Engineer: The target is the imidazole glycerol phosphate synthase subunit HisH from Thermotoga maritima.

Target sequence: MRIGIISVGPGNIMNLYRGVKRASENFEDVSIELVESPRNDLYDLLFIPGVGHFGEGMRRLRENDLIDFVRKHVEDERYVVGVCLGMQLLFEESEEAPGVKGLSLIEGNVVKLRSRRLPHMGWNEVIFKDTFPNGYYYFVHTYRAVCEEEHVLGTTEYDGEIFPSAVRKGRILGFQFHPEKSSKIGRKLLEKVIECSLSRR

Starting minibinder: MNQKIIDKFKQLIELNKNGNKALEQLLEFYLSDDDGDSEEDLFEEVIDITDDADEDSQYILKQIEEEIKK

Predicted starting complex, target first:
Amino acid sequence: MRIGIISVGPGNIMNLYRGVKRASENFEDVSIELVESPRNDLYDLLFIPGVGHFGEGMRRLRENDLIDFVRKHVEDERYVVGVCLGMQLLFEESEEAPGVKGLSLIEGNVVKLRSRRLPHMGWNEVIFKDTFPNGYYYFVHTYRAVCEEEHVLGTTEYDGEIFPSAVRKGRILGFQFHPEKSSKIGRKLLEKVIECSLSRR
Amino acid sequence: MNQKIIDKFKQLIELNKNGNKALEQLLEFYLSDDDGDSEEDLFEEVIDITDDADEDSQYILKQIEEEIKK
């Protein structure tokens, strides 16, 4: 199994790399690569991490020729996972960057949280619709996804607002929280993601 | 009373409440021990949760201080 982690996005991707590496220890024949540019071969599981601005995230993907590379993974029915900013980039657009198109892999957009208590930071509960582990995960974000209920994999409540903290469309997954900063439950979630990507075969 | 300061206090209270929930969750995982994690692994995870909570609290406190000075 080949796991790729796109490393051109804003923020420190080494936390996710270490989290995925630790989660992969229960599996045989797993390789993990940092991806700065397209490869000839596709990955079985491709992560899109990031922290920061939507426009900068898309600019870095575009400048490194990674938009088409990500889309090829989706077209070839590989697993693609967006984490934090990377989840938001899965959508069509964001209020954070008017006029910038996202990857448009999931129908929807990104809007600012309504709360006056921003950013939403610290631990908060995620309730999944699937067998992913319910519990507290670590969040740090100001914007959130808006999408059709069919794409909602998990929800979180913050200051009276319920929002999708996890999304799915086929083999495309997104998590608004940071599983790599979510201690043991985050590791269990990443193990589940790896399990899912194996079963596509 | 300054509503921005009240909102930041509420944010601090919720941060601490949910930080305790994260620690309770970690302890529950450790007590179930299906993964064979060591006490050293648990200690490092407790430190990480606690350090993140301290950093987040200091950020909020700094914002309160700035608002008071306005």

Analyst: All structures and binding effects here are model predictions, and experiments might show something different.

Engineer: Is swapping N18G and I49M into the binder an upgrade?

Analyst: Yes, a slight predicted upgrade, and this candidate becomes the reference. In binder helix 1, N18 hydrogen-bonds to the backbone of target W123 and rests against W123 and Y136, which glycine only grazes. In helix 2, methionine keeps isoleucine's contact with target W123 but loses S183. These losses don't explain the gain.

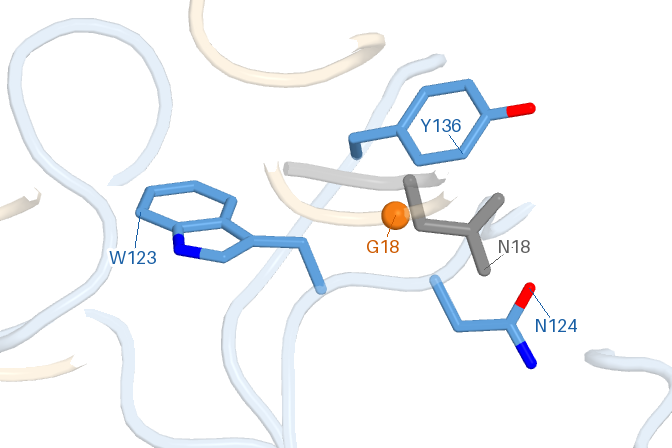
N18G beside target W123, N124 and Y136, with the old side chain gray, the new one orange and target residues blue. Dashes in these pictures mark polar contacts in a single prediction; the discussion ignores those that don't recur across predictions.

Engineer: How would you classify the candidate with F29L and D52L?

Analyst: Strongly affinity-reducing in the prediction, so the reference stays. Binder L29 touches target K184, I185 and K188, as phenylalanine does, while position 52 loses its faint contact with target K181. The binder shifts, gaining salt bridges to target R22 and R187 but letting go of R116 and L118. That shift may be the cost, though neither swap can be singled out.

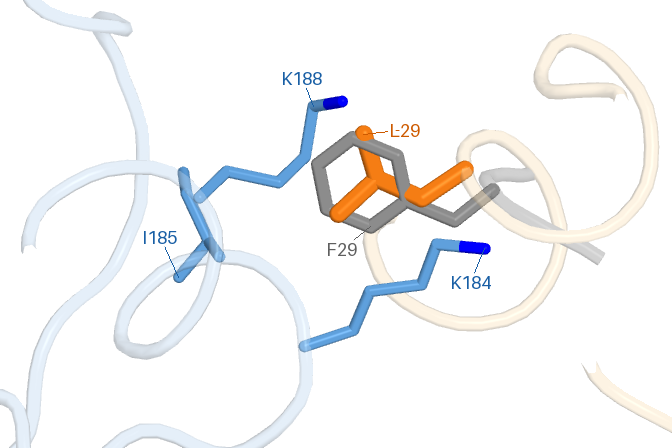
F29L with target K184, I185 and K188.

Engineer: Do Q25I and I60L leave binding intact?

Analyst: No, they severely impair predicted binding and are dropped. In the reference, binder Q25 lies against target G135, Y136 and I185 and hydrogen-bonds to the Y136 backbone, while binder I60 touches target M121. Isoleucine's side chain cannot make that bond, which may matter, but the candidate has no reliable placement to inspect.

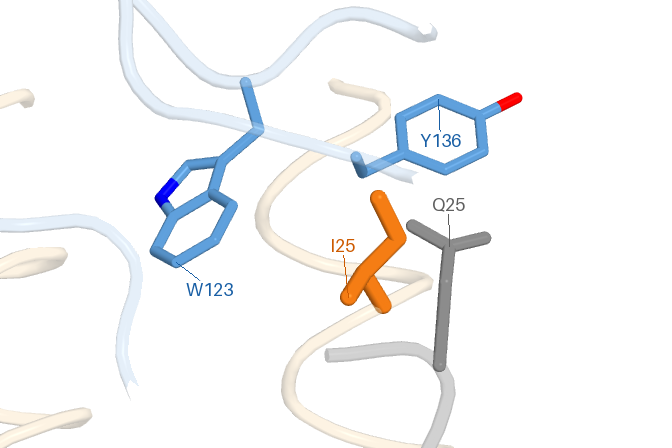
Q25I near target W123 and Y136, with the old binder laid onto the new pose.

Engineer: Is K21N with F29E an upgrade?

Analyst: No, a large predicted downgrade, with no trustworthy bound arrangement. Both sit in helix 1, where the reference's K21 leans on target Y136 and its F29 on target K184, I185 and K188. Each replacement offers less nonpolar surface, but which matters is unclear.

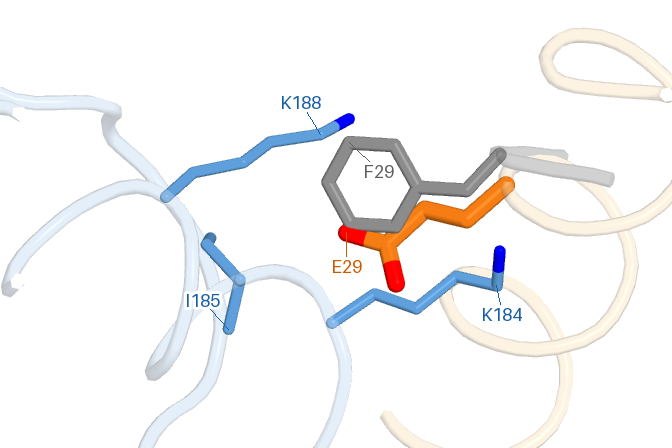
F29E with target K184, I185 and K188.

Engineer: Where does K21I with Q25Y fall: enhancing, reducing or neutral?

Analyst: Sharply affinity-reducing, as modelled, and how it would dock is uncertain. Isoleucine replaces the flexible lysine along target Y136, and a bulky ring replaces the glutamine bonded to that residue's backbone. Every candidate altering binder 21 or 25 so far fares badly, suggesting a selective patch.

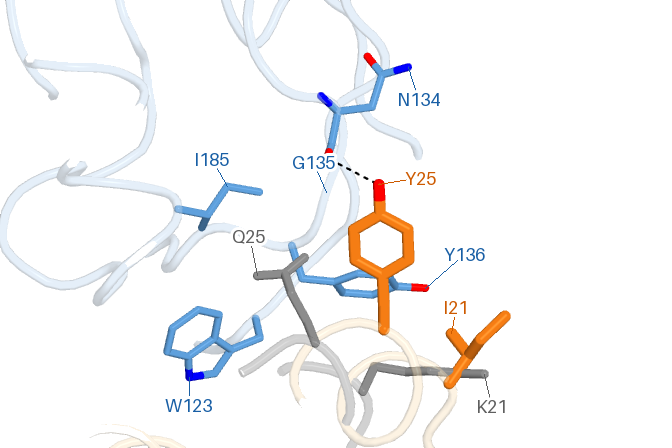
Q25Y and K21I with target W123, N134, G135, Y136 and I185.

Engineer: Does binding survive K8I and G19V unharmed?

Analyst: No, predicted binding is impaired, and neither is kept. In helix 1, K8 hydrogen-bonds to the backbone of target L118, whereas isoleucine finds no lasting partner. Valine, like glycine, only brushes target W123. Binder D7 also stops nestling against target R116, and binder E45 loses its salt bridge to target R22. The added hydrophobic surface seems to buy nothing.

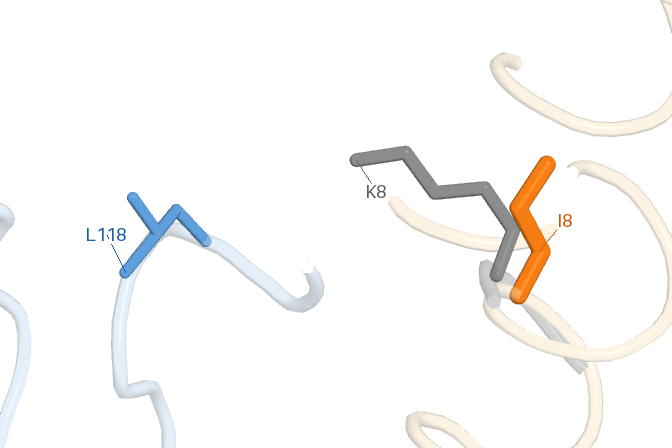
K8I beside target L118.

Engineer: Is K8I an upgrade when paired with D33W?

Analyst: No, a large computed downgrade, and the binder cannot be placed with confidence. Isoleucine again removes the side chain that bonds to target L118. Binder D33, in the loop, has no regular target contact in the reference, so its contacts don't explain the steeper fall.

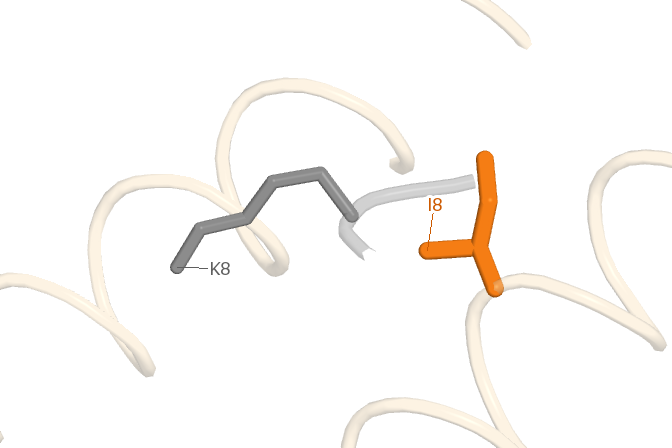
K8I with the old binder laid onto the new pose and no target residue close enough to draw.

Engineer: How do you classify A53S with D56N?

Analyst: Strongly affinity-reducing by prediction, with no dependable pose. In the reference's helix 2, A53 makes no steady contact, while D56 sits against target M121 and Y138 and hydrogen-bonds to Y138. Asparagine is similar in size but uncharged and may accept that bond less well, though the serine could also be responsible.

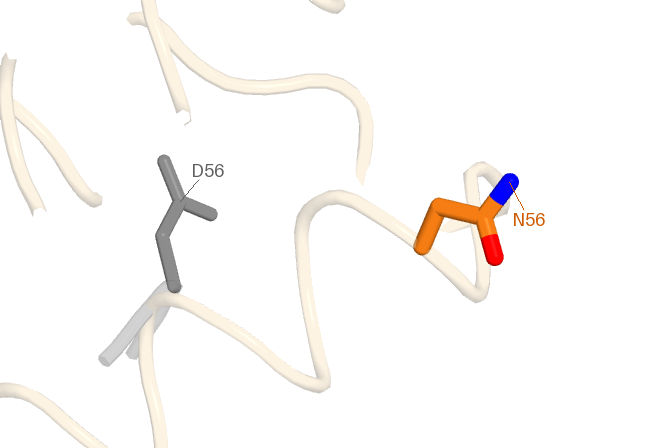
D56N with the old binder overlaid on the new pose and no target residue within drawing range.

Engineer: Do G19F and D52L leave binding intact?

Analyst: Yes, and they are predicted to improve it, making this the new reference. Binder F19 rests on target W123, which glycine hardly reaches. Position 52 goes from grazing target K181 to contacting W123, Y138 and K181, and binder L15 joins in at W123. Binder E45 trades a hydrogen bond to target S183 for a salt bridge to R187. Enclosing the tryptophan in nonpolar groups plausibly helps. L52 finds no such seat when paired earlier with F29L, so its value appears to depend on its surroundings.

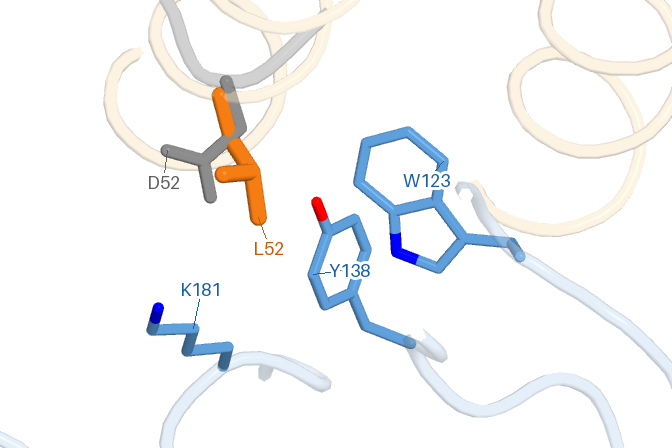
D52L with target W123, Y138 and K181.

Engineer: Is F29L with E45D an upgrade?

Analyst: Yes, a slight one in the prediction, and both enter the reference. Leucine preserves the contacts with target K184, I185 and K188. In helix 2, the shorter D45 keeps target S183 and the R187 salt bridge but releases R22 and K184. Binder D41 now pairs with target R22, and binder Y30 hydrogen-bonds to target R187, which may compensate.

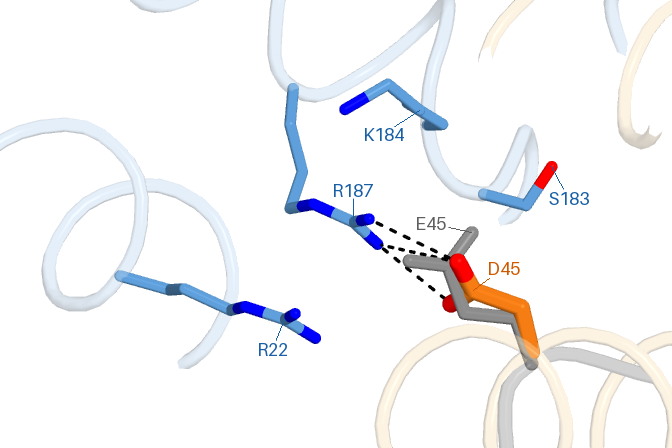
E45D with target R22, S183, K184 and R187.

Engineer: Which class fits F19K with L52D?

Analyst: Slightly affinity-reducing, as computed, so the reference holds. Both new residues still touch target W123, and aspartate forms a salt bridge with target K181 but loses Y138. Binder Y30 and D45 also lose their bonds to target R187. The new charge pair apparently falls short of replacing those bonds and the nonpolar cover.

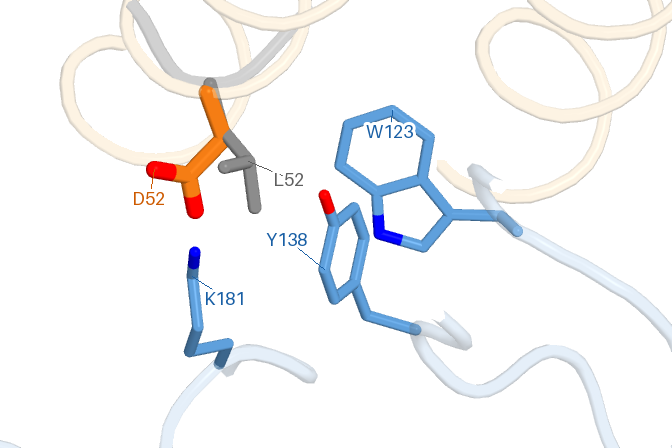
L52D with target W123, Y138 and K181.

Engineer: Is binding preserved with K10D and Y59M?

Analyst: Yes, predicted binding is essentially untouched, and the reference is unchanged. Binder position 10 stays against target R117 and adds a salt bridge, while methionine takes over tyrosine's contact with target M121. The bonds from binder Y30 and D45 to target R187 disappear, perhaps offsetting any gain.

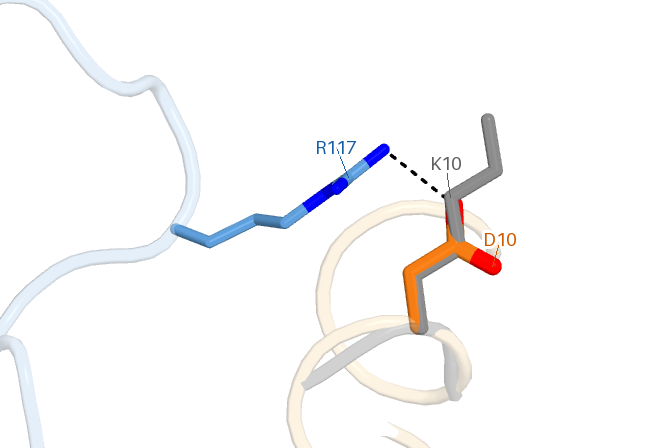
K10D beside target R117.

Engineer: Is L29D with D37I an upgrade?

Analyst: No, a slight predicted downgrade. Binder D29 gains a salt bridge to target K188 but leaves I185. In the loop, I37 forfeits aspartate's bridges to target K184 and R187, and binder D33 and D35 lose bridges too. Weaker pairing between the acidic loop and this basic patch is a likely cost.

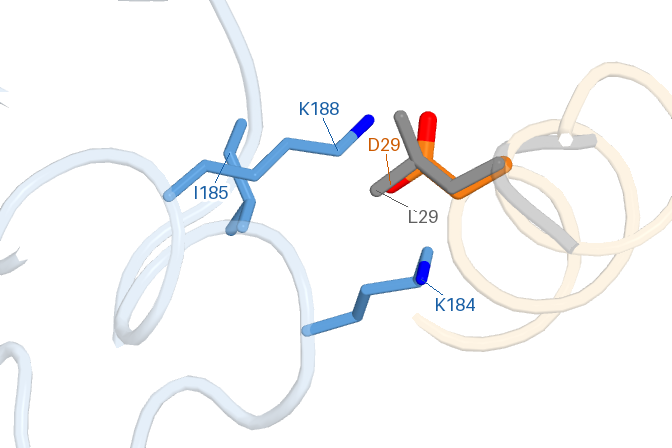
L29D with target K184, I185 and K188.

Engineer: How would you class D7E with G18I?

Analyst: Affinity-reducing in the model, so both are set aside. The longer acid at binder 7 switches from target R116 to R117. Isoleucine contacts target W123 and Y136 more fully than glycine, yet binder L15 and A53 come off W123. Bulk at 18 may crowd its neighbours, although its effect isn't isolated.

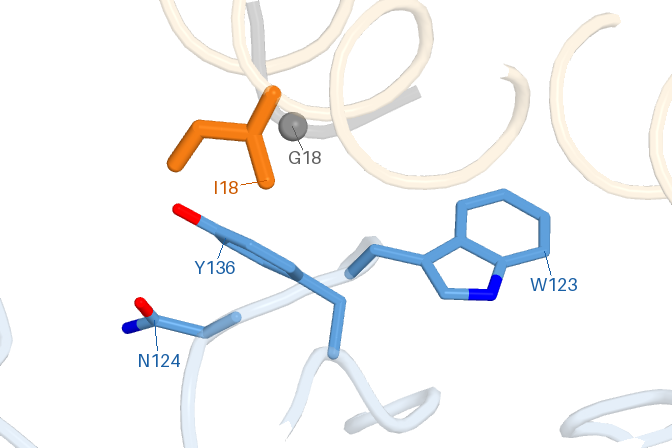
G18I with target W123, N124 and Y136.

Engineer: Do K8R and K10E leave binding intact?

Analyst: Yes, expected binding is about the same, and neither is adopted. Binder R8 hydrogen-bonds to the backbone of target L118, which K8 only skims in this reference. Binder E10 adds a salt bridge to target R117, while binder Q11 slips off that arginine. Extra polar bonds here bring no evident benefit.

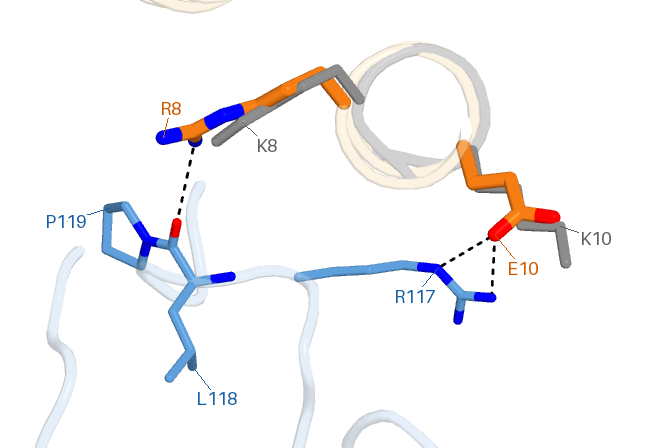
K10E and K8R with target R117, L118 and P119.

Engineer: Is Q11V with D56L an upgrade?

Analyst: No, a large predicted downgrade, without a credible docked structure. The reference's Q11 lies along target R117 and hydrogen-bonds to the P119 backbone, and its D56 bonds to target Y138. Neither nonpolar replacement can make those bonds. Together with the D56N candidate, this hints that the aspartate matters.

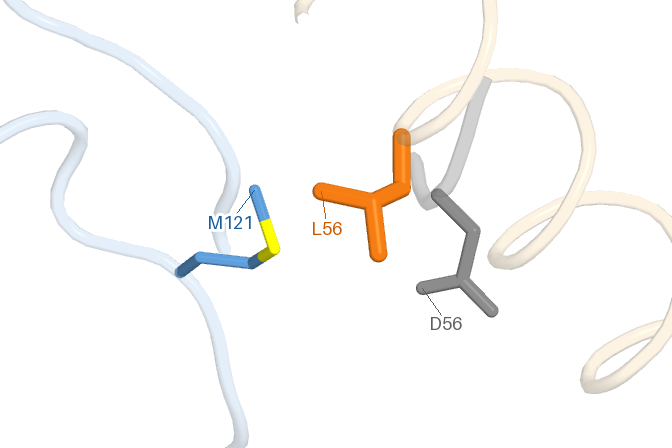
D56L near target M121, with the old binder laid onto the new pose.

Engineer: Is D7E with M49F enhancing, reducing or neutral?

Analyst: Neutral for predicted affinity, so the reference stays. Binder E7 bridges target R117 as well as R116, and F49 adds target S182 to methionine's contacts with W123 and S183. Binder Y30 and D45 lose their bonds to target R187. There seems to be room for a ring at 49, without a net reward.

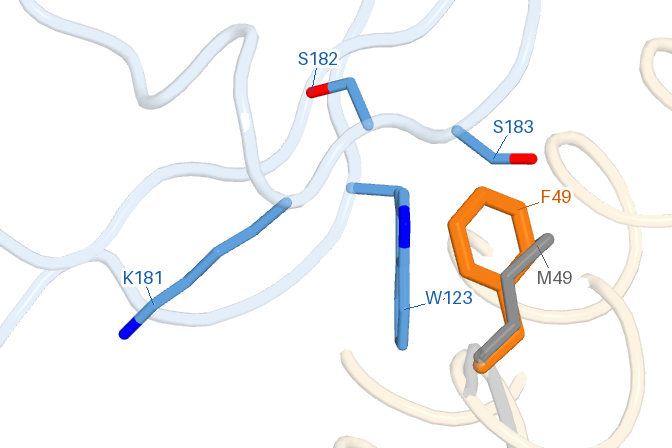
M49F with target W123, K181, S182 and S183.

Engineer: Does binding hold with L29D and M49I?

Analyst: Yes, it is computed to be essentially unchanged, and neither swap is carried forward. Binder D29 again trades target I185 for a salt bridge to K188, while I49 keeps target W123 but loses S183. Since D29 is tolerated here, D37I becomes the likelier cause of the earlier slight decline.

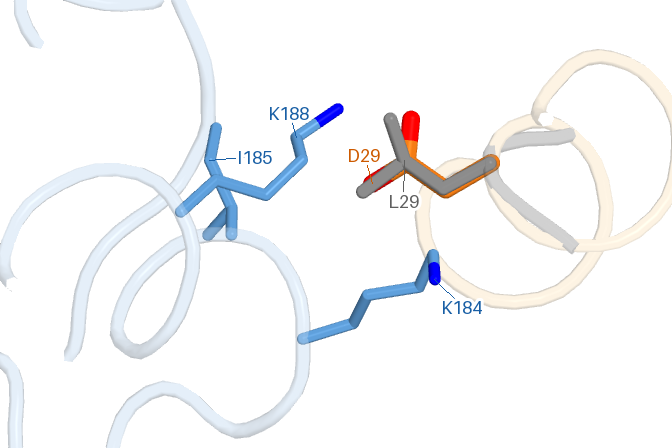
L29D beside target K184, I185 and K188.

Engineer: Which design comes out best overall?

Analyst: The reference carrying N18G, G19F, F29L, E45D, I49M and D52L. It is predicted to bind far better than the start, with a confidently modelled interface.

Final sequence: MNQKIIDKFKQLIELNKGFNKALEQLLELYLSDDDGDSEEDLFEDVIDMTDLADEDSQYILKQIEEEIKK

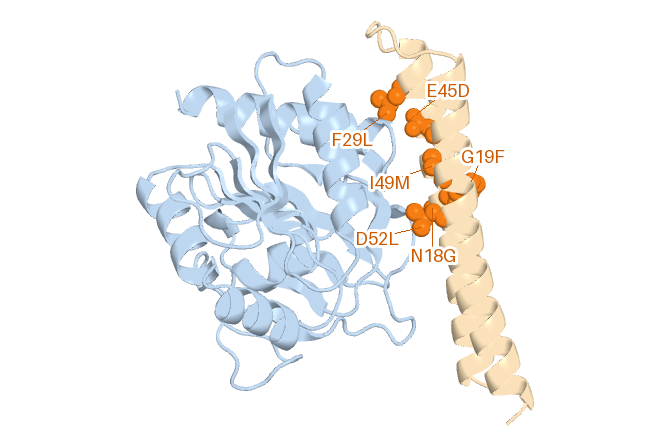
The whole final complex, with the target pale blue, the binder pale orange and side chains that differ from the start as orange spheres.

Engineer: What does this target want from a binder?

Analyst: The swaps come in pairs, so individual preferences are inferences. The predictions favor nonpolar cover around target W123, supplied by binder L15, F19, A22, M49, L52 and A53, with tiny glycine at 18. Position 49 also accepts isoleucine or phenylalanine.

They favor acids at binder 33, 35, 37, 41 and 45, facing target R22, K184, R187 and K188. Nearby, binder 29 can use leucine for nonpolar contact or aspartate for a salt bridge. Additional salt bridges to target R117 show no net gain.

They also favor keeping binder K21 against target Y136, along with the side chains that make specific hydrogen bonds: Q11 and Q25 to the target backbone at P119 and Y136, and D56 to target Y138. Every candidate replacing any of these loses its reliable pose, so avoid above all exchanging them for hydrophobic residues, and be wary of adding bulk at 18 or stripping charge from the loop.